# Mutating a nanobody against a Bequatrovirus ASCH domain-containing protein

The target, an ASCH domain-containing protein from Bequatrovirus: MSTIHKRREEVVLEFHSDRKTCIGKLTLRGWRSTRTMLEEFYKQLEYYEHVECDDGTIVNEYDIMFIKITEEL

The starting nanobody, numbered sequentially along its chain: QVQLVESGGGVVQPGRSLRLSCAASGFKSRGAYMGWYRQAPGKQRELVASIDRYVGETNYADSVKGRFTISRDNSKNTMYLQMNSLKPEDTAVYYCAKLELYDDEYIAEYWGQGTQVTVSS

Predicted complex (target, then binder):
Amino acid sequence: MSTIHKRREEVVLEFHSDRKTCIGKLTLRGWRSTRTMLEEFYKQLEYYEHVECDDGTIVNEYDIMFIKITEEL
Amino acid sequence: QVQLVESGGGVVQPGRSLRLSCAASGFKSRGAYMGWYRQAPGKQRELVASIDRYVGETNYADSVKGRFTISRDNSKNTMYLQMNSLKPEDTAVYYCAKLELYDDEYIAEYWGQGTQVTVSS
């Protein structure tokens, strides 16, 4: 099966502590589907209760009100 | 250990409302993909509504759009289904479920016991 047109998947997550405050960003990259990458990330976030963002900022799970997702192709 | 307990079912007249609750334990509801399913007598179990994790995106079966609202109160670890303008065809056992990803498809893996909703004309 040819994969010559497949691009590496990227998903940008913004962690928000309220409607107006982004407390961190993380880019997930890989050759797996977006669903699989997000599923693994959500499981890791639940288990570790924190995440290191792209800029090195540590965001704690309990400080996140919601996550905004932007996919890049 | 994942546990889901539904409540709020009952017998109501057409046009009335009910709110179903699903109390979750063994996981945080805001980090889980969850849904409400229903099964009418002689029918296959069908998805009624779902709510995604931290993003909170919702989806509805066409037959309930505009009448049913799925929601979640993460402080109580509880999911809800607000059912308005109930019709006799909404009569079913309603189940809450936690969905898991298998082979890039979400499958309802963990189920509650079900709660009966009967809409009698």

All structures and changes in binding described here were predicted by computation, and none was measured experimentally.

## Arg53Met, Tyr54Met and Leu101Thr

The first design put methionine in place of both Arg53 and Tyr54 in CDR2, and threonine in place of Leu101 in CDR3. Arg53 had paired with the target's Glu39, and Leu101 had touched target Arg35 and Glu39. Tyr54 had rested on target Tyr42, Leu45 and Ile67 while hydrogen-bonding to Glu61.

The design ranked lower than the starting nanobody, which remained the reference. The model found no reliable binding pose, perhaps because methionine could replace neither the charge nor the aromatic ring.

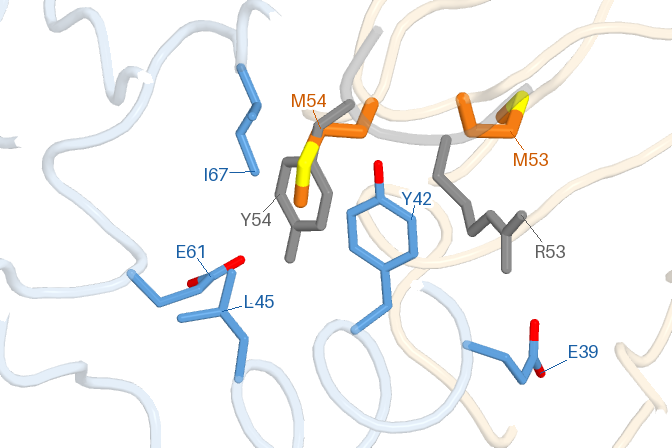
Methionine in place of Tyr54 and Arg53, overlaid on the reference pose near target Glu39 and Tyr42, with old side chains gray, new ones orange and target residues blue. In every panel, a dashed line is a polar contact in that particular model; a bond that most other predictions lack is treated as absent in the text.

## Arg53Ser, Asp104Gly and Tyr106Trp

Next came serine in place of Arg53, glycine in place of Asp104 and tryptophan in place of Tyr106. Both CDR3 residues had leaned on the target's Arg35, and Asp104 had also hydrogen-bonded to target Ser33.

Predicted affinity was lower, and the docking was uncertain. Losing the Arg53 salt bridge or loosening CDR3 with glycine could have contributed.

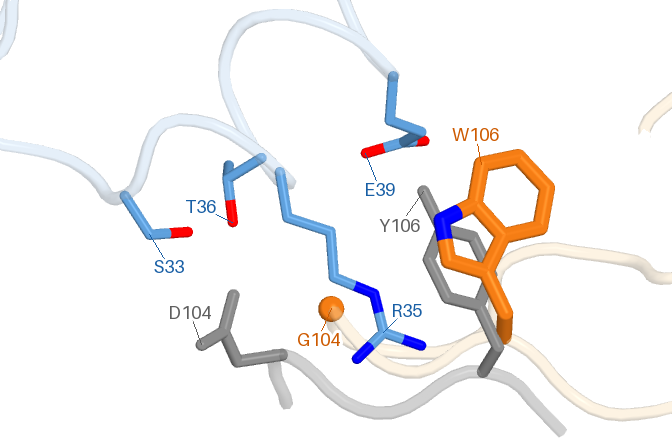
Glycine in place of Asp104 and tryptophan in place of Tyr106, near target Ser33 and Arg35.

## Lys28Asn, Tyr54Trp and Asp104Ser

This design had asparagine in place of Lys28, tryptophan in place of Tyr54 and serine in place of Asp104. Lys28, in CDR1, had formed salt bridges with target Glu49 and Glu61, so each loop had a contacting residue changed.

It came out behind in the prediction, without a dependable pose. Weaker charge pairing or an oversized ring at position 54 were plausible causes.

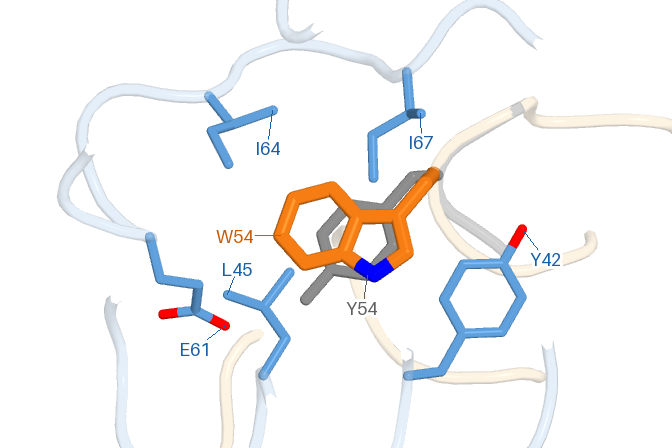
Tryptophan in place of Tyr54, near target Tyr42, Leu45 and Ile67.

## Ala32Ile and Tyr106Phe

Isoleucine went in place of Ala32, a CDR1 residue with no consistent target contact, and phenylalanine in place of Tyr106, which had lain against target Arg35.

The design ranked higher and became the reference. Ile32 packed against Tyr42 and Glu46 on a target helix, while Phe106 made no lasting contact. The nanobody also shifted: its Phe27 and Lys28 gained backbone hydrogen bonds to target Tyr62, and it gave up its salt bridges to target Glu61 and Glu39. The added nonpolar packing may have outweighed those ion pairs, although neither mutation was tried alone.

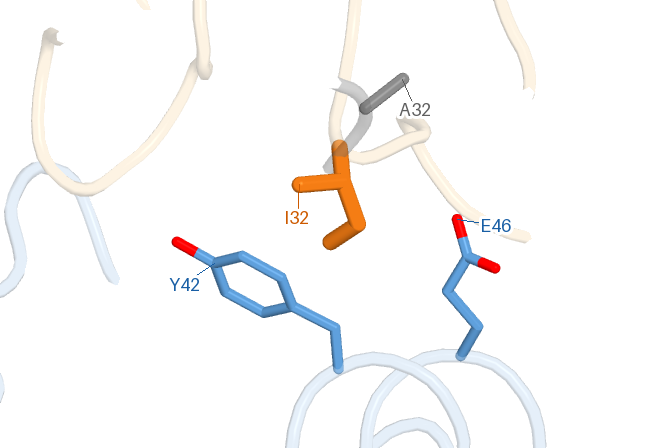
Isoleucine in place of Ala32, beside target Tyr42 and Glu46.

## Lys28Met and Tyr33Arg

The new reference received methionine in place of Lys28 and arginine in place of Tyr33. The lysine had paired with target Glu49, and the tyrosine had hydrogen-bonded to target Glu39.

The result was a far poorer predicted binder that the model could not place reliably. Methionine cannot form a salt bridge, and arginine, though complementary to glutamate in charge, may have fitted badly where a flat ring had been.

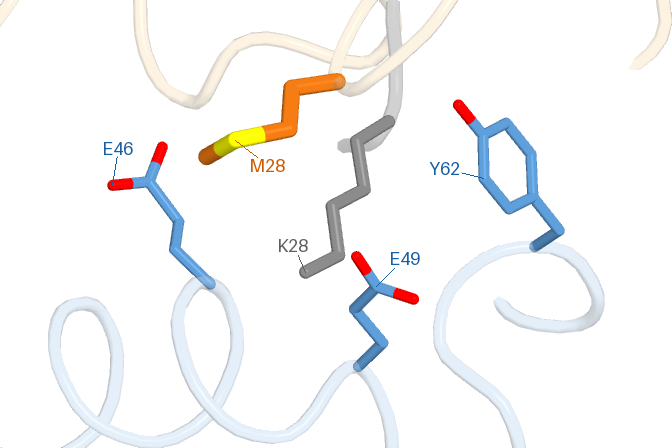
Methionine in place of Lys28, overlaid on the reference pose near target Glu49 and Tyr62.

## Val55Ile, Tyr102Glu and Ala108Val

Here the mutations were isoleucine in place of Val55, glutamate in place of Tyr102 and valine in place of Ala108. Val55, in CDR2, had touched target Ile67 and Ile69, whereas neither CDR3 residue had a regular partner.

Predicted affinity was higher, and all three mutations were carried forward. Ile55 met the same two isoleucines, and Glu102 and Val108 gained no stable contacts. An extra carbon may have filled the hydrophobic patch better, but indirect effects from CDR3 were also possible.

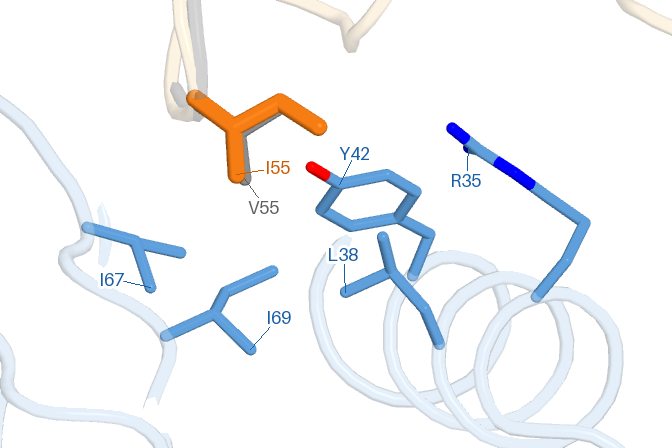
Isoleucine in place of Val55, near target Leu38, Ile67 and Ile69.

## Arg30Ile and Asp52Phe

Isoleucine in place of Arg30 was combined with phenylalanine in place of Asp52. Arg30 had hydrogen-bonded to the target backbone at Glu61, Tyr62 and Ile64, while Asp52 had both touched and hydrogen-bonded to target Tyr42.

This design ranked far lower and had no well-defined pose. Neither new side chain can form hydrogen bonds, so two polar anchors were probably lost together.

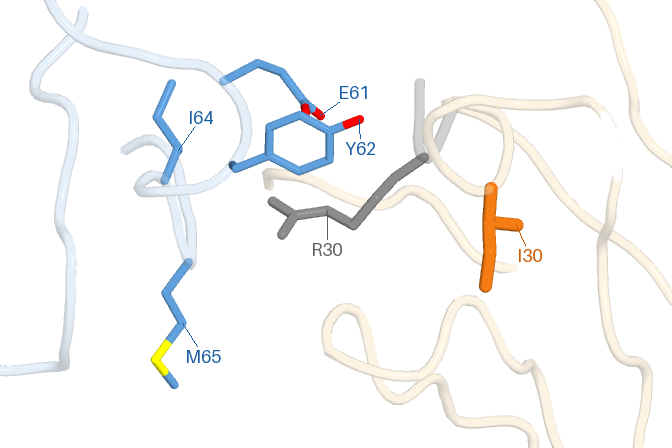
Isoleucine in place of Arg30, near target Glu61, Tyr62 and Ile64.

## Lys28Ala and Ile55Val

The next design put alanine in place of Lys28, whose backbone had bonded to target Tyr62, and valine back in place of Ile55, which had contacted target Ile67 and Ile69.

By the model, it was far less likely to bind, and its placement was unresolved. The contacts did not readily explain so large a drop, since alanine keeps the backbone and valine had served earlier. The lysine's charge may have mattered near this acidic surface.

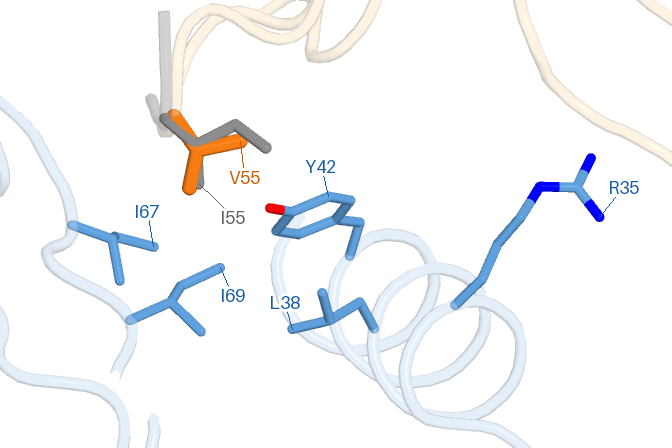
Valine in place of Ile55, near target Ile67 and Ile69.

## Ser29Met, Asp52Gly and Tyr54Lys

Methionine went in place of Ser29, glycine in place of Asp52 and lysine in place of Tyr54. Ser29 had hydrogen-bonded to target Glu61, and Asp52 to target Tyr42. Tyr54 had nestled among target Leu45, Ile64 and Ile67, bonding to the last backbone to backbone.

The design came out far behind in the prediction, with no convincing pose. Putting a charge among those hydrophobic side chains was a likely cost.

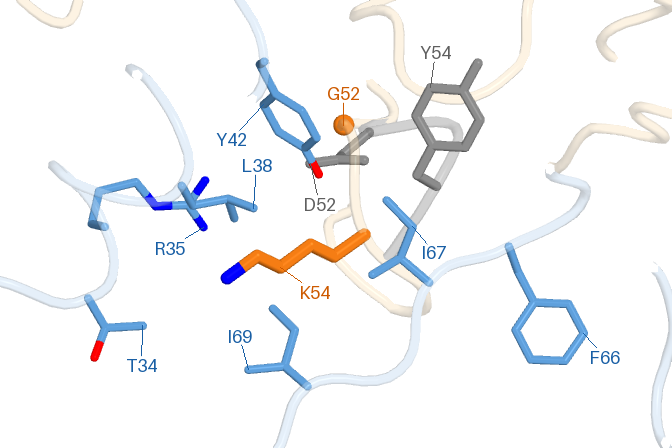
Lysine in place of Tyr54 and glycine in place of Asp52, overlaid on the reference pose near target Tyr42 and Ile67.

## Ser29Met and Tyr54Asn

Methionine in place of Ser29, the partner of target Glu61, appeared again, now with asparagine in place of Tyr54 at the hydrophobic patch.

Predicted affinity was much lower even with Asp52 intact, and no clear binding mode emerged. Asparagine was probably too small and polar for the patch, though the recurring methionine could also have been responsible.

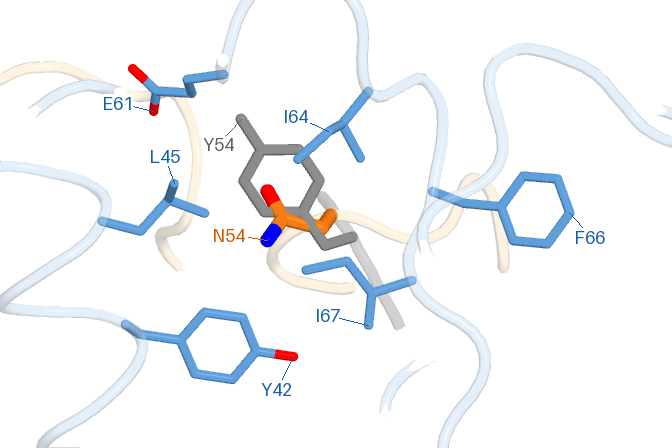
Asparagine in place of Tyr54, near target Leu45, Ile64 and Ile67.

## Phe27Ile, Arg30Val and Ile32Phe

CDR1 took isoleucine in place of Phe27, valine in place of Arg30 and phenylalanine in place of Ile32. Phe27 and Arg30 had both bonded to target Tyr62, and Ile32 had sat against target Tyr42 and Glu46.

The design ranked far below the reference and could not be docked with confidence. Valine lacks arginine's reach and side-chain hydrogen-bond donors, which may explain part of the loss.

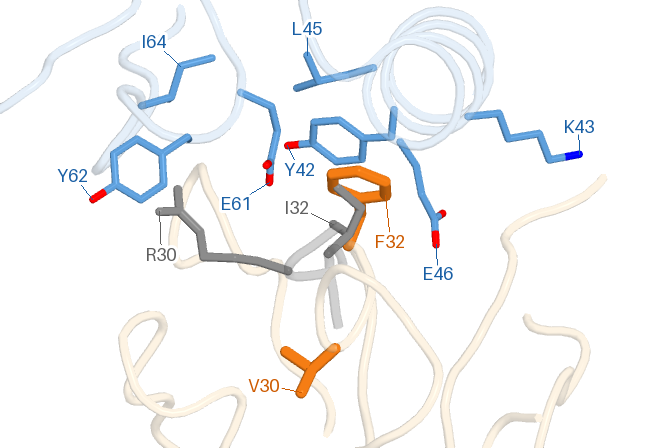
Phenylalanine in place of Ile32 and valine in place of Arg30, near target Tyr42, Glu46 and Tyr62.

## Arg30Lys, Ile32Phe and Tyr54Phe

This design used lysine in place of Arg30 and phenylalanine in place of both Ile32 and Tyr54. The old residues had engaged the target's backbone around Tyr62, its helix at Tyr42 and its hydrophobic patch, respectively.

It was a much poorer predicted binder, with an uncertain pose. Keeping the charge at 30 and the ring at 54 was not enough here. Arginine's branched head, tyrosine's hydroxyl or isoleucine's shape might each have mattered.

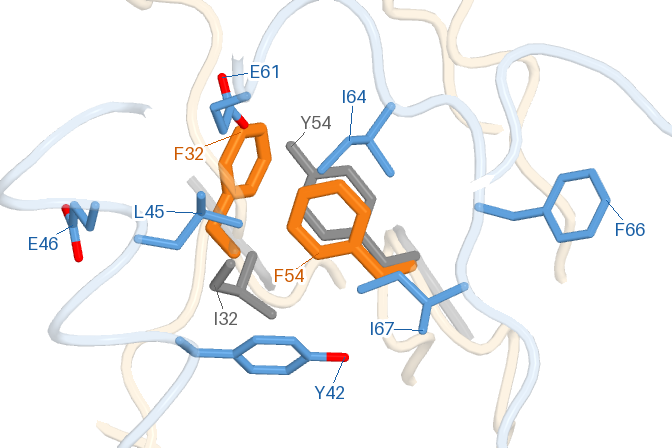
Phenylalanine in place of Tyr54 and Ile32, near target Tyr42, Leu45 and Glu46.

## Asp52Gly, Tyr54Glu and Glu57Lys

CDR2 received glycine in place of Asp52, glutamate in place of Tyr54 and lysine in place of Glu57. Asp52 had held target Tyr42, Tyr54 had covered the hydrophobic patch, and Glu57 had formed a salt bridge with target Arg35.

The model judged binding far less likely and settled on no trustworthy pose. Lys57 may have repelled target Arg35, and Glu54 would have brought a charge to a nonpolar surface.

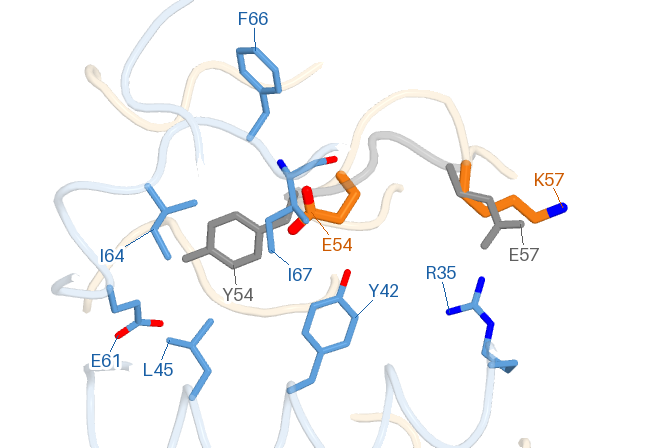
Glutamate in place of Tyr54 and lysine in place of Glu57, overlaid on the reference pose near target Arg35, Leu45 and Ile67.

## Ser29Lys, Arg53Trp and Tyr54Ile

Lysine in place of Ser29 came with tryptophan in place of Arg53 and isoleucine in place of Tyr54. Ser29 and Tyr54 had bonded to target Glu61 and Ile67, respectively, while Arg53 had only grazed target Met65.

This design fell far behind in the prediction and lacked a reliable pose. Hydrophobicity alone may not have sufficed at position 54, although the two bulkier neighbors clouded that reading.

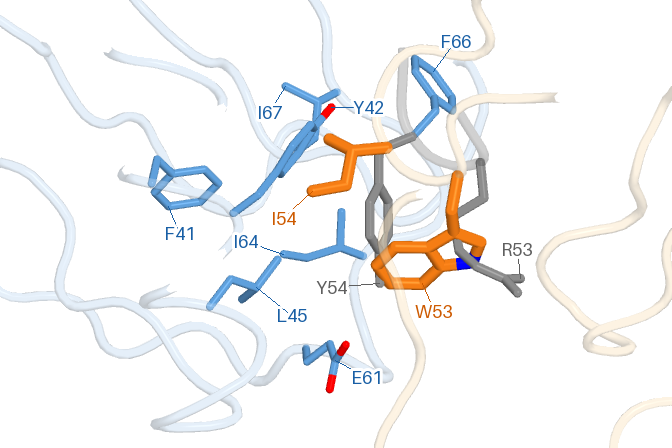
Isoleucine in place of Tyr54 and tryptophan in place of Arg53, overlaid on the reference pose near target Tyr42, Leu45 and Ile67.

## Gly31Pro, Arg53Val and Leu101Val

Proline went in place of Gly31, and valine in place of both Arg53 and Leu101. Gly31 had brushed target Glu46 and Glu61, Arg53 had just reached target Met65, and Leu101 had rested against target Glu39.

This was a better predicted binder and became the reference. Pro31 and Val101 had no persistent contacts, and Val53 only skimmed target Met65. Elsewhere, Lys28 regained its salt bridge to target Glu49, and Tyr54 its packing against target Tyr42. Phe27 and Ser29 lost their hydrogen bonds to the target, and Arg30 its packing against target Tyr62. The benefit was probably indirect, perhaps through proline stiffening CDR1, but no single mutation could be credited.

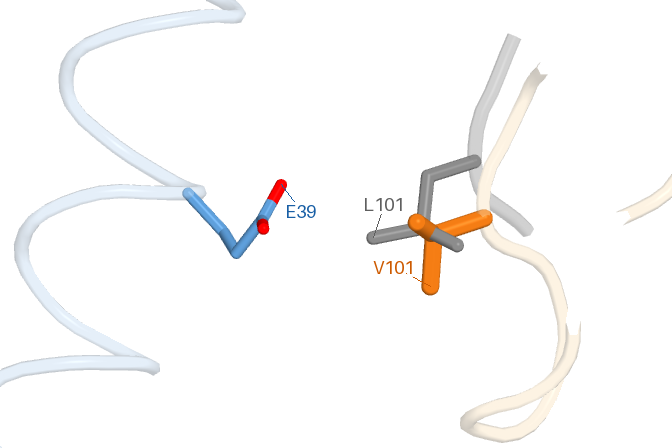
Valine in place of Leu101, near target Glu39.

## Ser29Gly and Arg30Ser

That reference was given glycine in place of Ser29 and serine in place of Arg30. Ser29 had made only glancing contacts, whereas Arg30 had bonded to target Glu61 and the backbone of target Ile64.

Predicted affinity was far lower. Gly29 remained marginal, and Ser30 bonded to target Glu61 but no longer to Ile64. In the nanobody framework, Arg72 and Lys76 picked up polar contacts while Asn74 lost its bond to target Met65. These gains apparently could not offset the missing arginine, a more flexible loop, or both.

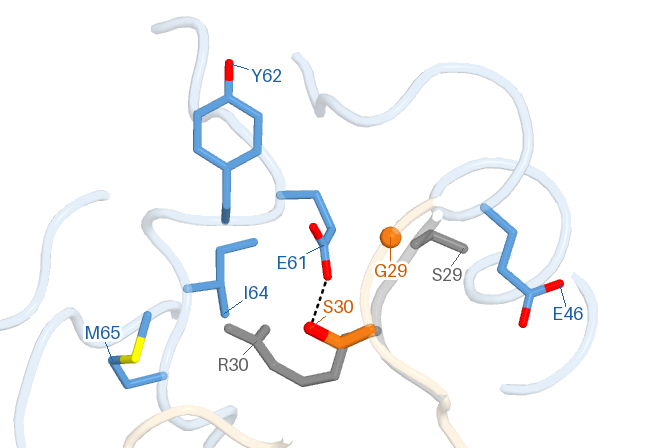
Serine in place of Arg30 and glycine in place of Ser29, near target Glu61 and Ile64.

## Ile32Phe, Ile55Val and Leu99Met

The mutations were phenylalanine in place of Ile32, valine in place of Ile55 and methionine in place of Leu99. Ile32 had touched target Tyr42 and Glu46, and Ile55 target Leu38 and Ile67, while Leu99 had no regular partner.

The design ranked much lower. Phe32 kept the same neighbors, Val55 touched target Ile69 instead, and Met99 gained nothing. Nanobody Tyr33 lost its hold on target Glu39, and Tyr54 its contact with target Leu45. A larger residue at 32 and a smaller one at 55 may have unsettled the fit along the helix.

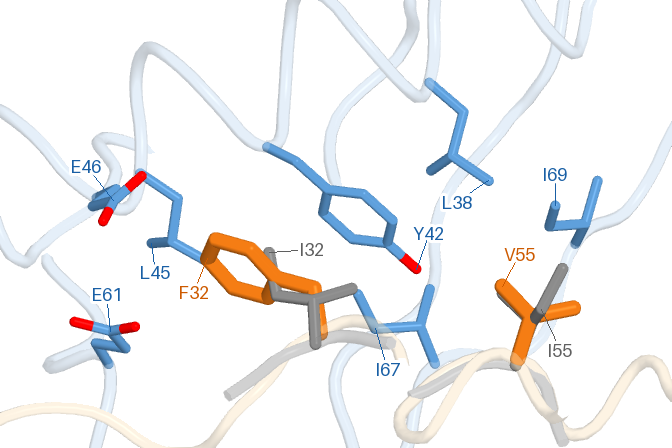
Valine in place of Ile55 and phenylalanine in place of Ile32, near target Leu38, Tyr42 and Ile69.

## Lys28Asn, Arg30Ile and Asp52Asn

Asparagine went in place of both Lys28 and Asp52, and isoleucine in place of Arg30. Lys28 had paired with target Glu49, Asp52 had bonded to target Tyr42, and Arg30 had reached the target backbone at Ile64.

Binding was far less likely by the model, which gave no dependable pose. Removing two positive charges opposite an acidic surface probably contributed, and the effect of Asn52 could not be separated.

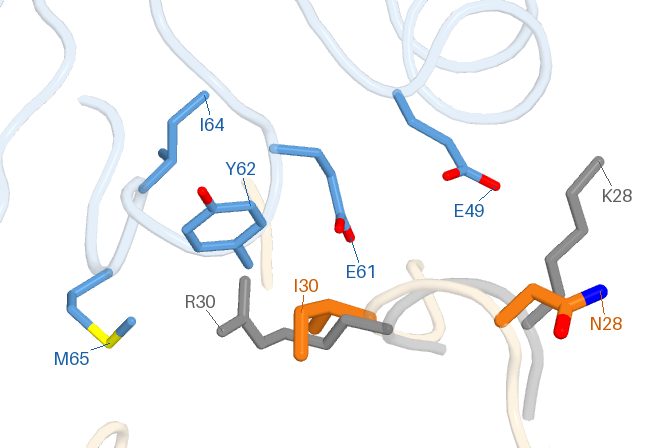
Isoleucine in place of Arg30 and asparagine in place of Lys28, overlaid on the reference pose near target Glu49, Glu61 and Ile64.

## The final design and what the predictions favored

The best design ranked far higher than the starting nanobody. It carried the new residues Pro31 and Ile32 in CDR1, Val53 and Ile55 in CDR2, and Val101, Glu102, Phe106 and Val108 in CDR3.

Its sequence: QVQLVESGGGVVQPGRSLRLSCAASGFKSRPIYMGWYRQAPGKQRELVASIDVYIGETNYADSVKGRFTISRDNSKNTMYLQMNSLKPEDTAVYYCAKLEVEDDEFIVEYWGQGTQVTVSS

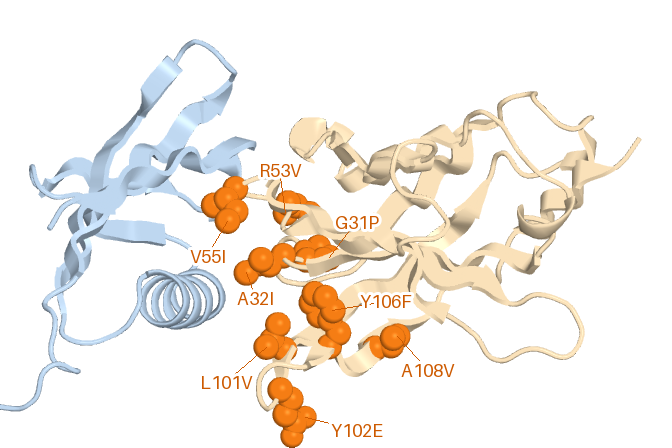
The final complex, with the target pale blue, the nanobody pale orange and side chains that differ from the start as orange spheres.

CDR1 and CDR2 carried most of the confidently modelled interface. At its center, the predictions favored tyrosine at nanobody position 54, covering target Tyr42, Leu45, Ile64 and Ile67 and hydrogen-bonding to Glu61. Around it they favored branched hydrophobic side chains, with Ile32 against target Tyr42 and Glu46, and Ile55 against target Leu38 and Ile67.

The favored rim was polar. Nanobody Lys28 paired with target Glu49, Glu57 paired with target Arg35, and Arg30 and framework Asn74 bonded to the target backbone. Nanobody Tyr33 hydrogen-bonded to target Arg35 and Glu39, and Asp52 to target Tyr42.

The predictions disfavored every design that replaced nanobody Lys28, Arg30, Asp52 or Tyr54, put phenylalanine at 32, or returned position 55 to valine. Because mutations always came in groups, these preferences were inferred from patterns. The favored approach kept the tyrosines and polar anchors and added modest aliphatic bulk beside them.